# Designing a minibinder against a bacterial carrier domain-containing protein

The target is a bacterial carrier domain-containing protein, or possibly one domain of it.

Target sequence: MTDAQKTAALEIMDLFKQAIWEVDQKQLDDLELNHQISSLGIDSVAMLEVIGFLEDELEIHLPDEMLANVKTVGDLAMAVSKVRAAA

Starting minibinder sequence: SLRAELARLEGLREVARSALYAFMNPGSDVDEIVDAFRREFAGDLDARTRELIRRLEAAREERERRALLGDILAYNVRRVHRRMLAVRRALQ

Folding the sequences together gives this model.
């Protein structure tokens, strides 16, 4: 992973934490890229809003098929990076 | 006012979220959910939502009806939340 890729992933993780706080008022202090999104205590309705926050902040669209393959925070960061690179 | 609009959107967010939770319950009634949603959202149905509701009302198969309702609710949960955050930012 290049320095640029690592920096982008950490930026996306910070936005993900911000989104969760905005949607659910949940503060995630020790989030790591290898953490499972399913273990964060966020239900599917809240997750819809979190994804919408990311799409709005980054001016991207994340297709449902791409999101279906996302399991960890790092997977989400990579999906976002792929969509941003394709623009 | 932006403050009044924020309060209205916060209410609509809770309506949309509640409808989606109700939809996720096994055996939930499609007609009851869409009727309540339409009633609560009356002034805020956009063109896409109106079209999806029209298709739901015309659909004959329950499987298609549920798929359309799921689309309506997920779309509106995201739409209302985005609008709410935009207004909140404008107030800051």
């Amino acid at each position: 992973m290049t320095d640029a890729q690592k920096t982008a992933a950490l930026e996306i993780m910070d936005l993900f934490k911000q989104a969760i706080w905005e949607v659910d008022q949940k503060q995630l202090d020790d989030l790591e890229l290898n953490h499972q999104i399913s273990s964060l205590g966020i239900d599917s309705v809240a997750m819809l809003e979190v994804i919408g926050f990311l799409e709005d902040e980054l001016e991207i669209h994340l297709p449902d098929e791409m999101l279906a393959n996302v399991k960890t925070v790092g997977d989400l960061a990579m999906a976002v990076s792929k969509v941003r690179a394709a623009a | 006012s932006l403050r009044a609009e924020l309060a209205r959107l916060e209410g609509l967010r809770e309506v949309a979220r509640s409808a989606l939770y109700a939809f996720m319950n096994p055996g939930s009634d499609v007609d009851e959910i869409v009727d309540a949603f339409r009633r609560e959202f009356a002034g805020d149905l956009d063109a896409r939502t109106r079209e999806l509701i029209r298709r739901l009302e015309a659909a004959r198969e329950e499987r298609e009806r549920r798929a359309l309702l799921g689309d309506i609710l997920a779309y509106n949960v995201r739409r209302v939340h985005r609008r709410m955050l935009a207004v909140r930012r404008a107030l800051q």

All structures and changes in binding described here are computed predictions, not measurements.

## Trial 1: Tyr21 and Arg78

With arginine in place of the binder's Tyr21 and histidine in place of Arg78, the design is expected to be a much weaker binder. In the starting design, Tyr21 hydrogen-bonds to target Asp43 and rests against it and Val45, while Arg78 lies along target Leu48 and forms a salt bridge with Glu55. The variant has no reliable docking, so the new side chains' contacts are unknown.

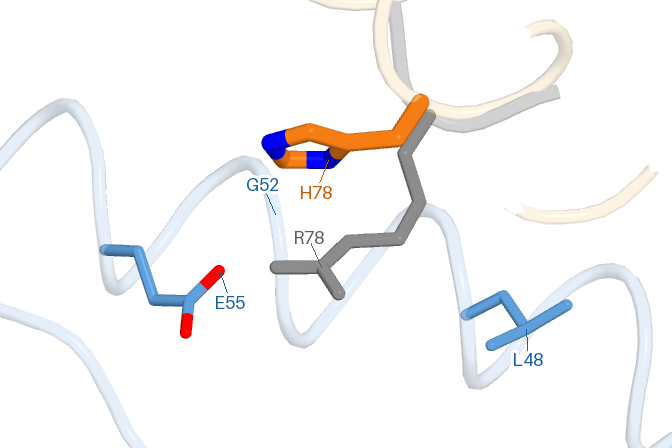
Histidine (orange) in place of Arg78 (gray), overlaid on the earlier pose, with target Leu48, Gly52 and Glu55 (blue). The close-ups each come from a single predicted structure, whose polar contacts are dashed; a bond that most other predictions lack is treated as absent in the text.

## Trial 2: Val77 and Leu85

Isoleucine goes in place of Val77 and tyrosine in place of Leu85, and the modelled interface deteriorates sharply. Val77 normally sits against target Glu49, and Leu85 against Phe53. Both replacements are larger, so crowding is plausible, but the complex is too uncertain to show it.

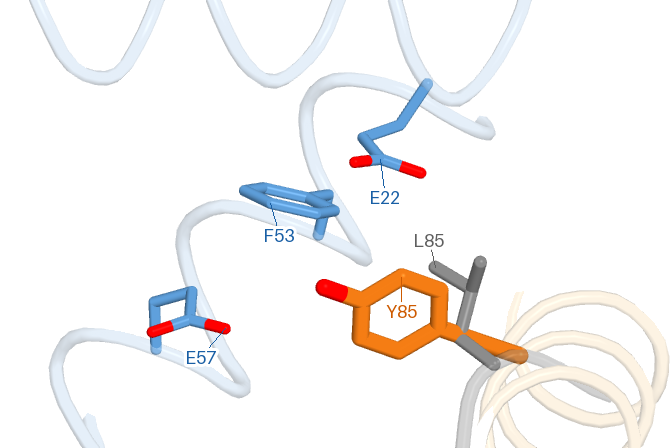
Tyrosine in place of Leu85, with target Glu22, Phe53 and Glu57.

## Trial 3: Ala74 and Arg78

For methionine in place of Ala74 and tyrosine in place of Arg78, the predicted effect is strongly negative. Ala74 only grazes target Leu48, so it has little to lose, whereas tyrosine cannot reproduce Arg78's charge pairing with target Glu55. That may be the cost, though no credible binding mode emerges.

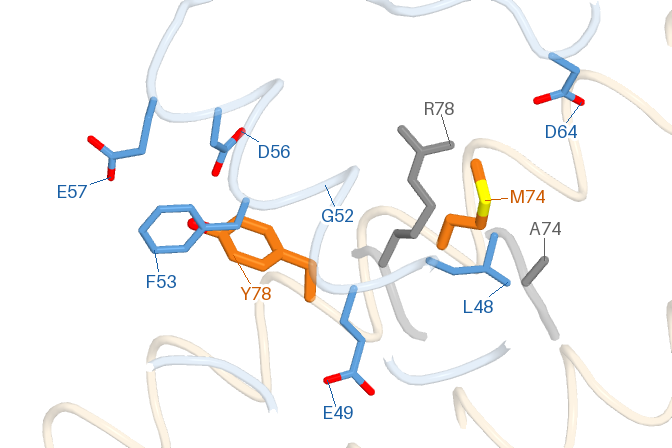
Tyrosine in place of Arg78 and methionine in place of Ala74, with target residues including Leu48, Asp56 and Asp64.

## Trial 4: Arg88 and Arg89

Putting leucine in place of Arg88 and glutamine in place of Arg89 makes the modelled interface deteriorate severely. Arg88 pairs with target Glu22, and Arg89 with Asp56 and Glu57. Neutral side chains cannot make these salt bridges, which may be why the binder finds no convincing position.

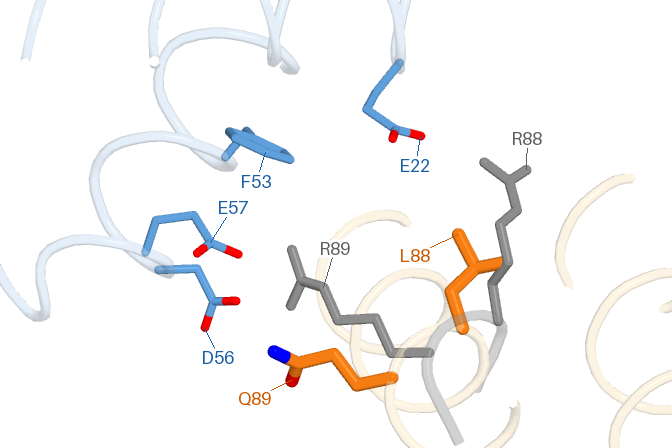
Glutamine in place of Arg89 and leucine in place of Arg88, overlaid on the earlier pose, with target Glu22, Phe53, Asp56 and Glu57.

## Trial 5: Tyr21 and Arg82

The design with arginine in place of Tyr21 and glutamine in place of Arg82 is expected to be a far weaker binder, and its docking is unresolved. It gives up both the ring beside target Asp43 and Val45 and the charge that pairs with Asp56. Arginine at 21 has now fared badly twice, though never on its own.

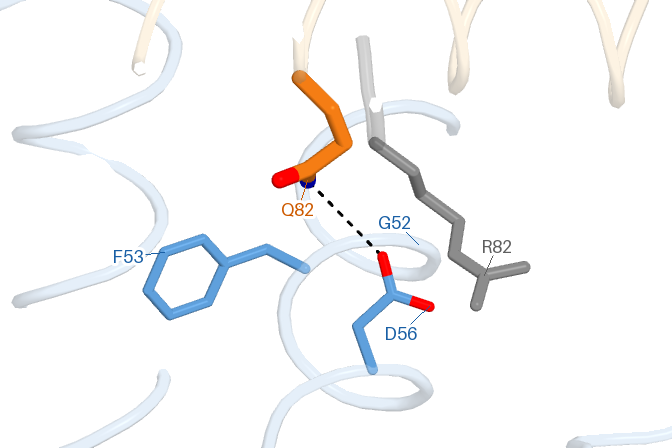
Glutamine in place of Arg82, with target Gly52, Phe53 and Asp56.

## Trial 6: Ala74 and Arg78

Aspartate in place of both Ala74 and Arg78 has a large negative predicted effect. No dependable complex is obtained, but repulsion is a reasonable inference: the partner of target Glu55 now carries the same charge as the glutamate, and another carboxylate faces this acidic surface. The starting design remains the running best.

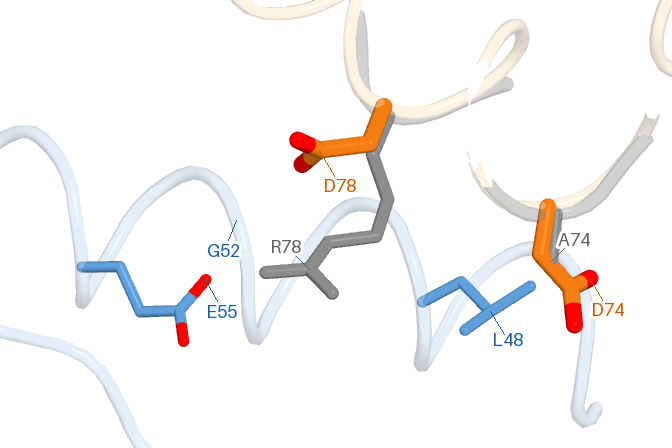
Aspartates in place of Arg78 and Ala74, overlaid on the earlier pose, with target Leu48, Gly52 and Glu55.

## Trial 7: Met24 and Gly70

With glutamate in place of Met24 and phenylalanine in place of Gly70, the modelled interface improves. Met24 only brushes target Ser44 and Val45, whereas the glutamate hydrogen-bonds to Ser44. Position 70 makes no lasting contact before or after, and binder Arg89 loses its salt bridge to target Asp56.

The new hydrogen bond is the visible gain, but replacing glycine could also steady the binder's fourth helix, so the credit cannot be divided. Both substitutions are carried into the new running best.

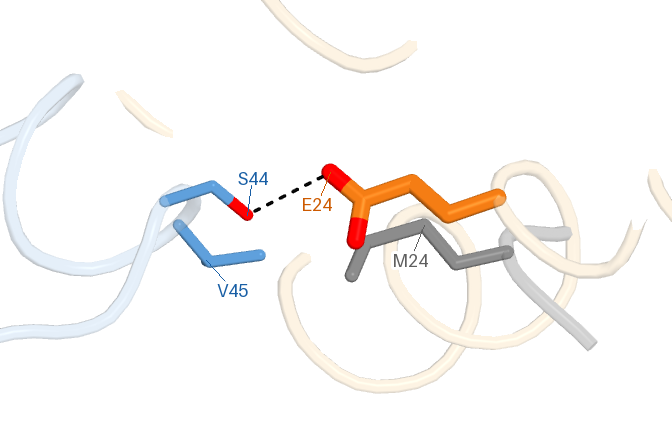
Glutamate in place of Met24, with target Ser44 and Val45.

## Trial 8: Arg17 and Glu24

Glutamine in place of Arg17, together with threonine in place of Glu24, gives what is expected to be a much weaker binder, with no trustworthy pose. Arg17 lies across target Val45 and Glu49 and neutralizes the latter. Glutamine lacks that charge, and threonine may be too short to keep Glu24's hydrogen bond to target Ser44.

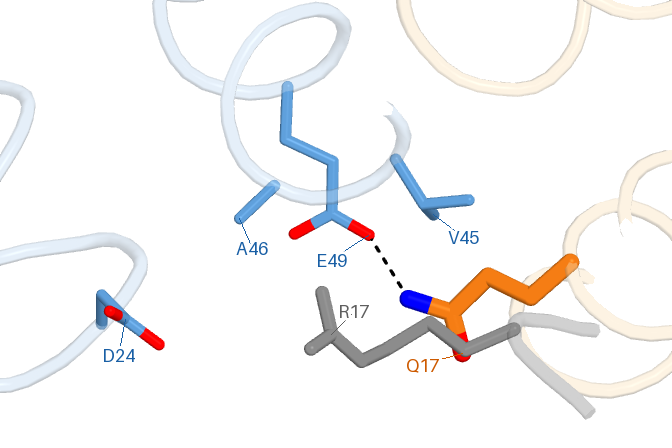
Glutamine in place of Arg17, with target Asp24, Val45, Ala46 and Glu49.

## Trial 9: Asn76 and Arg78

The predicted effect of glutamine in place of Asn76 and histidine in place of Arg78 is negative. Position 76 stays out of the interface. His78 meets target Gly52 and hydrogen-bonds to Asp56, but loses the arginine's contacts with Leu48 and Glu55. Binder Phe70 settles onto target Leu48, while His81 leaves Glu49. The new hydrogen bond seems a poor exchange for a long side chain and its salt bridge.

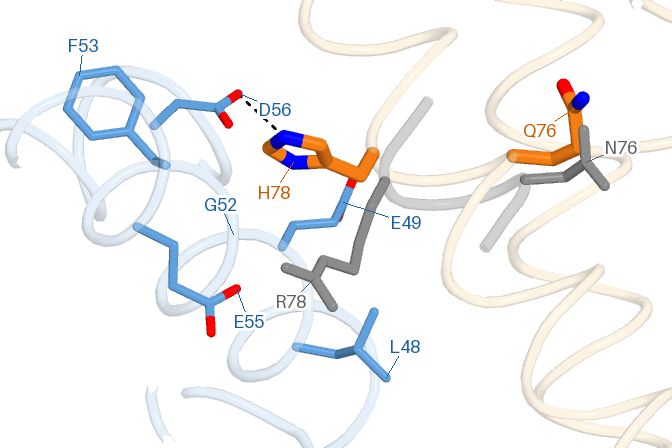
Histidine in place of Arg78 and glutamine in place of Asn76, with target residues including Leu48, Gly52, Glu55 and Asp56.

## Trial 10: Arg17 and Arg88

Here leucine is in place of Arg17 and tyrosine in place of Arg88, and the modelled interface deteriorates greatly. The binder cannot be placed with confidence. Both side chains could offer packing surface, but neither can supply the positive charge that met target Glu49 and Glu22, respectively.

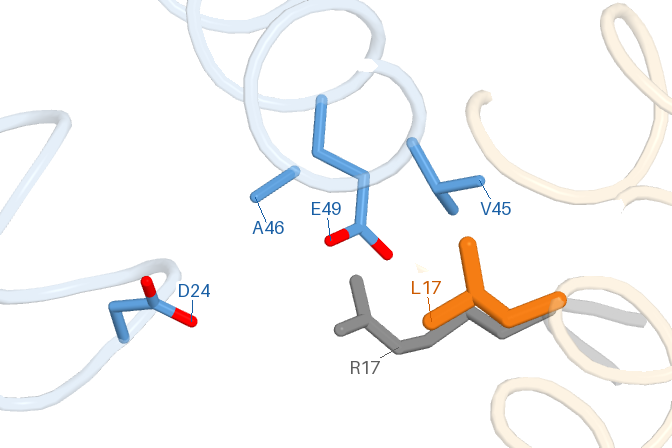
Leucine in place of Arg17, overlaid on the earlier pose, with target Asp24, Val45, Ala46 and Glu49.

## Trial 11: Arg13 and Leu85

Tyrosine in place of Arg13 and methionine in place of Leu85 have a strongly negative predicted effect. Arg13 both hydrogen-bonds to the backbone of target Val23 and pairs with Glu49, a double role tyrosine is unlikely to fill. Methionine keeps position 85 hydrophobic, as suits target Phe53, but with the docking uncertain neither substitution can be cleared.

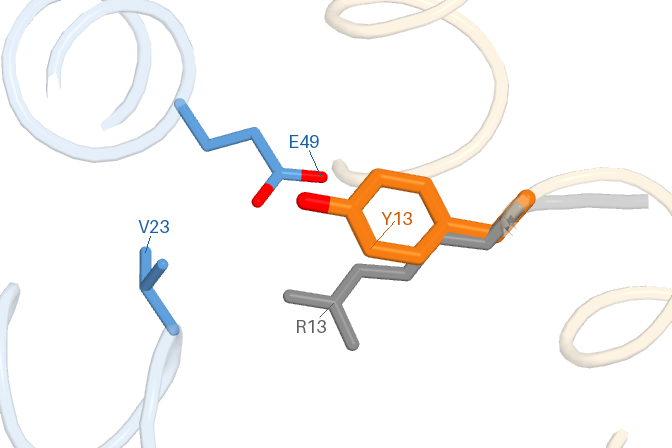
Tyrosine in place of Arg13, overlaid on the earlier pose, with target Val23 and Glu49.

## Trial 12: Arg13 and Leu20

With threonine in place of Arg13 and methionine in place of Leu20, the design is expected to be a far weaker binder. Met20 keeps the leucine's contact with target Val45. Thr13, however, scarcely reaches target Glu49, losing both that salt bridge and the hydrogen bond to Val23, and the binder shifts on the target. This suggests that Arg13 helps fix its position.

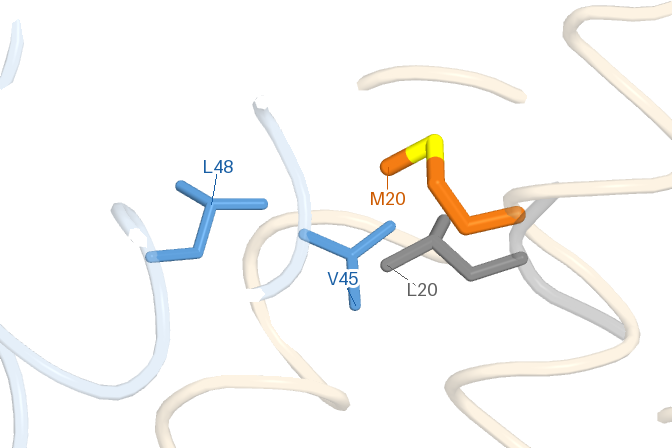
Methionine in place of Leu20, with target Val45 and Leu48.

## Trial 13: His81 and Arg89

When tryptophan goes in place of His81 and threonine in place of Arg89, the modelled interface deteriorates. The larger ring extends the histidine's packing on target Val23 and Glu49 to Glu22 and Phe53, while Thr89 loses the salt bridge to Glu57. Binder Arg78 gains a hydrogen bond to the backbone of target Leu62 and a salt bridge to Asp64, but binder Asp71 also approaches that acid. The lost pairing and the like charges may outweigh the extra packing.

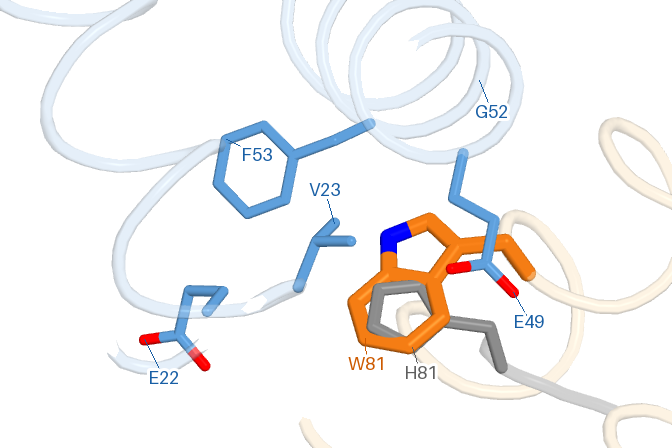
Tryptophan in place of His81, with target Glu22, Val23, Glu49, Gly52 and Phe53.

## Trial 14: Ala74 and Leu85

The variant with arginine in place of Ala74 and isoleucine in place of Leu85 is expected to be a stronger binder. Arg74 reaches target Asp64 to form a salt bridge, and Ile85 touches Glu22 as well as Phe53.

Their neighbours adjust too. Binder Phe70 meets target Leu48, Arg78 meets Gly52, and His81 trades packing on Glu49 for a hydrogen bond to the Glu22 backbone. Binder Arg82 packs less against target Asp56 but keeps its salt bridge. The new charge pair is an attractive explanation, though it is not tested alone. This becomes the running best.

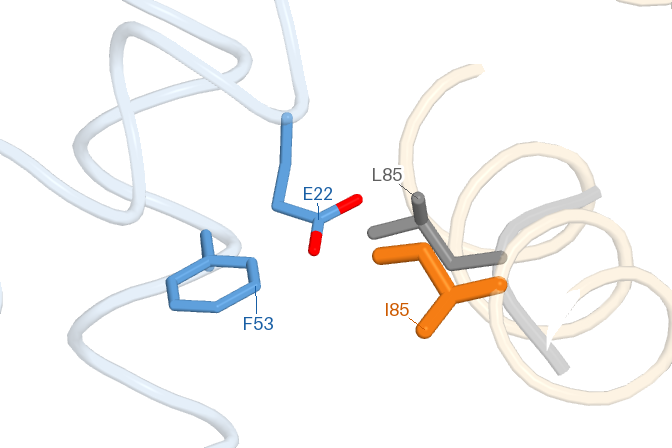
Isoleucine in place of Leu85, with target Glu22 and Phe53.

## Trial 15: Arg74 and Arg89

For glutamate in place of Arg74 and tyrosine in place of Arg89, the predicted effect is large and negative. Glu74 rests on target Leu48 but faces Asp64 with a like charge. Binder Arg82 regains packing on target Asp56, while Arg17 loses packing on Glu49 and His81 lets go of Glu22. Tyr89 makes no stable contact, but the arginine was only skimming the target, so the charge reversal at 74 is the likelier cause.

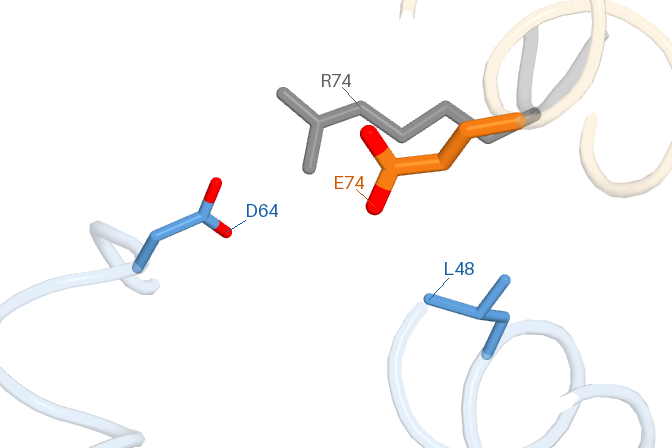
Glutamate in place of Arg74, with target Leu48 and Asp64.

## Trial 16: Arg17 and Arg82

The modelled interface deteriorates drastically with histidine in place of Arg17 and asparagine in place of Arg82, leaving no reliable pose. The arginines pair with target Glu49 and Asp56, respectively. Histidine is mostly neutral, asparagine is uncharged, and both are shorter, so those salt bridges are probably forfeited.

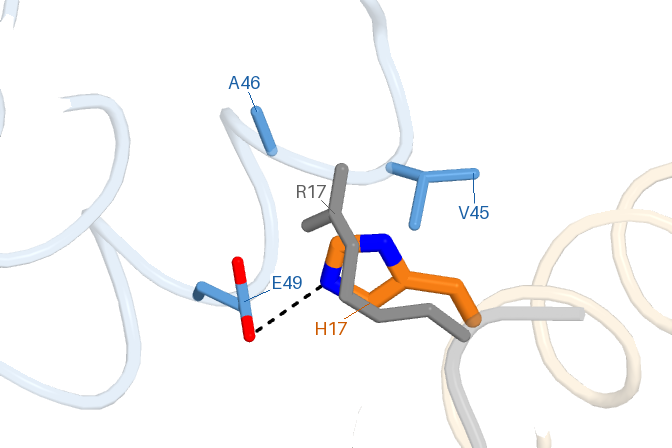
Histidine in place of Arg17, with target Val45, Ala46 and Glu49.

## Trial 17: His81 and Ile85

Phenylalanine in place of His81 and leucine in place of Ile85 have a positive predicted effect. Phe81 gives up the hydrogen bond to the backbone of target Glu22, but packs against Glu49 as well as Glu22 and Val23. The ring presumably suits the valine and the nonpolar stems of the glutamates.

Leu85, the starting residue restored, keeps the isoleucine's contacts with target Glu22 and Phe53. Binder Arg78 adds a hydrogen bond to the backbone of target Leu48, and Arg82 packs against Asp56 again. Both substitutions enter the running best.

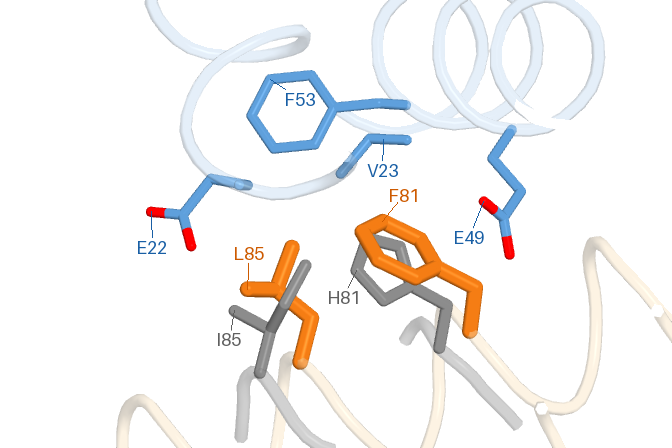
Phenylalanine in place of His81 and leucine in place of Ile85, with target Glu22, Val23, Glu49 and Phe53.

## Trial 18: Leu20 and Phe81

With valine in place of Leu20 and histidine in place of Phe81, the design is expected to be a much weaker binder. Val20 still touches target Val45 and Leu48, but His81 keeps only Val23 and Glu49, losing Glu22. Binder Arg88 also loses its hydrogen bond and salt bridge to target Glu22, and Asp71 draws near target Asp64. Phe81 may support the contacts around Glu22, although the smaller valine could share the blame.

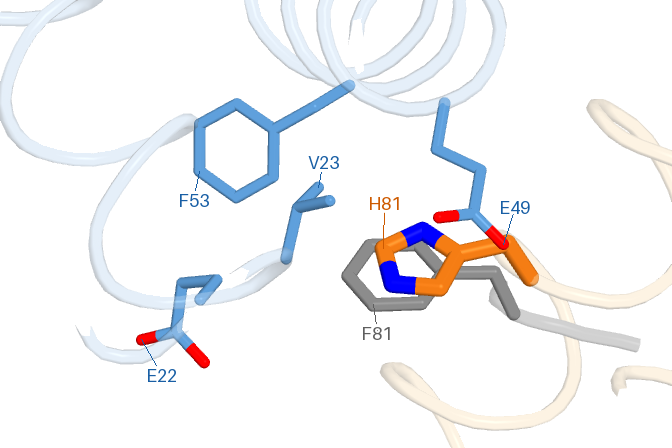
Histidine in place of Phe81, with target Glu22, Val23, Glu49 and Phe53.

## Trial 19: Glu62 and Asp71

Arginine goes in place of Glu62 and lysine in place of Asp71, and the modelled interface deteriorates sharply. Neither position has a persistent target contact before or after. Yet binder Leu20 and Phe70 both come off target Leu48, and Arg78 leaves Gly52. The effect appears indirect, and the contacts do not reveal its cause.

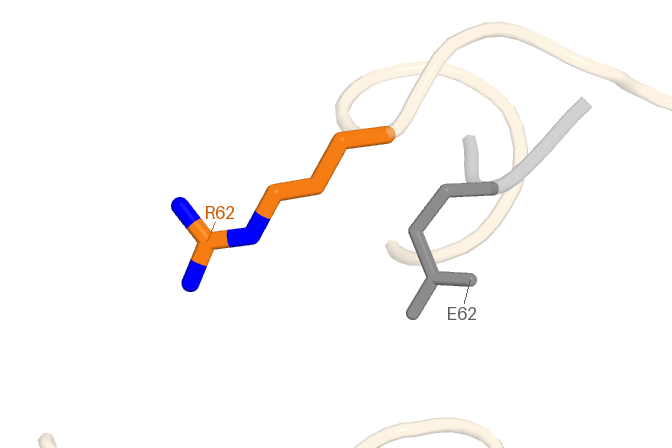
Arginine in place of Glu62, with no target residue close enough to be drawn.

## The final design and what the target wants

The best design overall comes from trial 17. It differs from the start by Glu24, Phe70, Arg74 and Phe81, has a confidently modelled interface, and is expected to be a much stronger binder.

Final sequence: SLRAELARLEGLREVARSALYAFENPGSDVDEIVDAFRREFAGDLDARTRELIRRLEAAREERERRALLFDILRYNVRRVFRRMLAVRRALQ

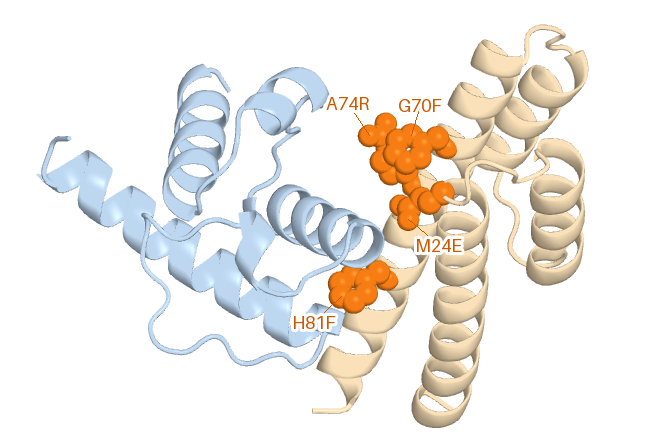
The final complex, with the target pale blue, the binder pale orange and the side chains that differ from the start as orange spheres.

The predictions favor long, positively charged side chains aimed at the target's acids. On the binder's first helix, Arg13 and Arg17 pair with target Glu49. On its fourth, Arg74 pairs with target Asp64, Arg78 with Glu55, Arg82 with Asp56, Arg88 with Glu22 and, less consistently, Arg89 with Glu57.

They also favor nonpolar packing among these charges: binder Leu20 on target Val45 and Leu48, Phe70 on Leu48, Val77 on Glu49, Phe81 on Glu22, Val23 and Glu49, and leucine or isoleucine at 85 on Phe53. Binder Tyr21 and Glu24 supply hydrogen bonds to target Asp43 and Ser44.

The predictions disfavor removing the interface arginines, placing acids at binder positions 74 or 78, and adding positive charge where it has no partner. More bulk is no guarantee either, since the variants with tryptophan at 81 or tyrosine at 85 both lose ground. Because every trial changes two residues, these preferences are inferences from pairs of substitutions.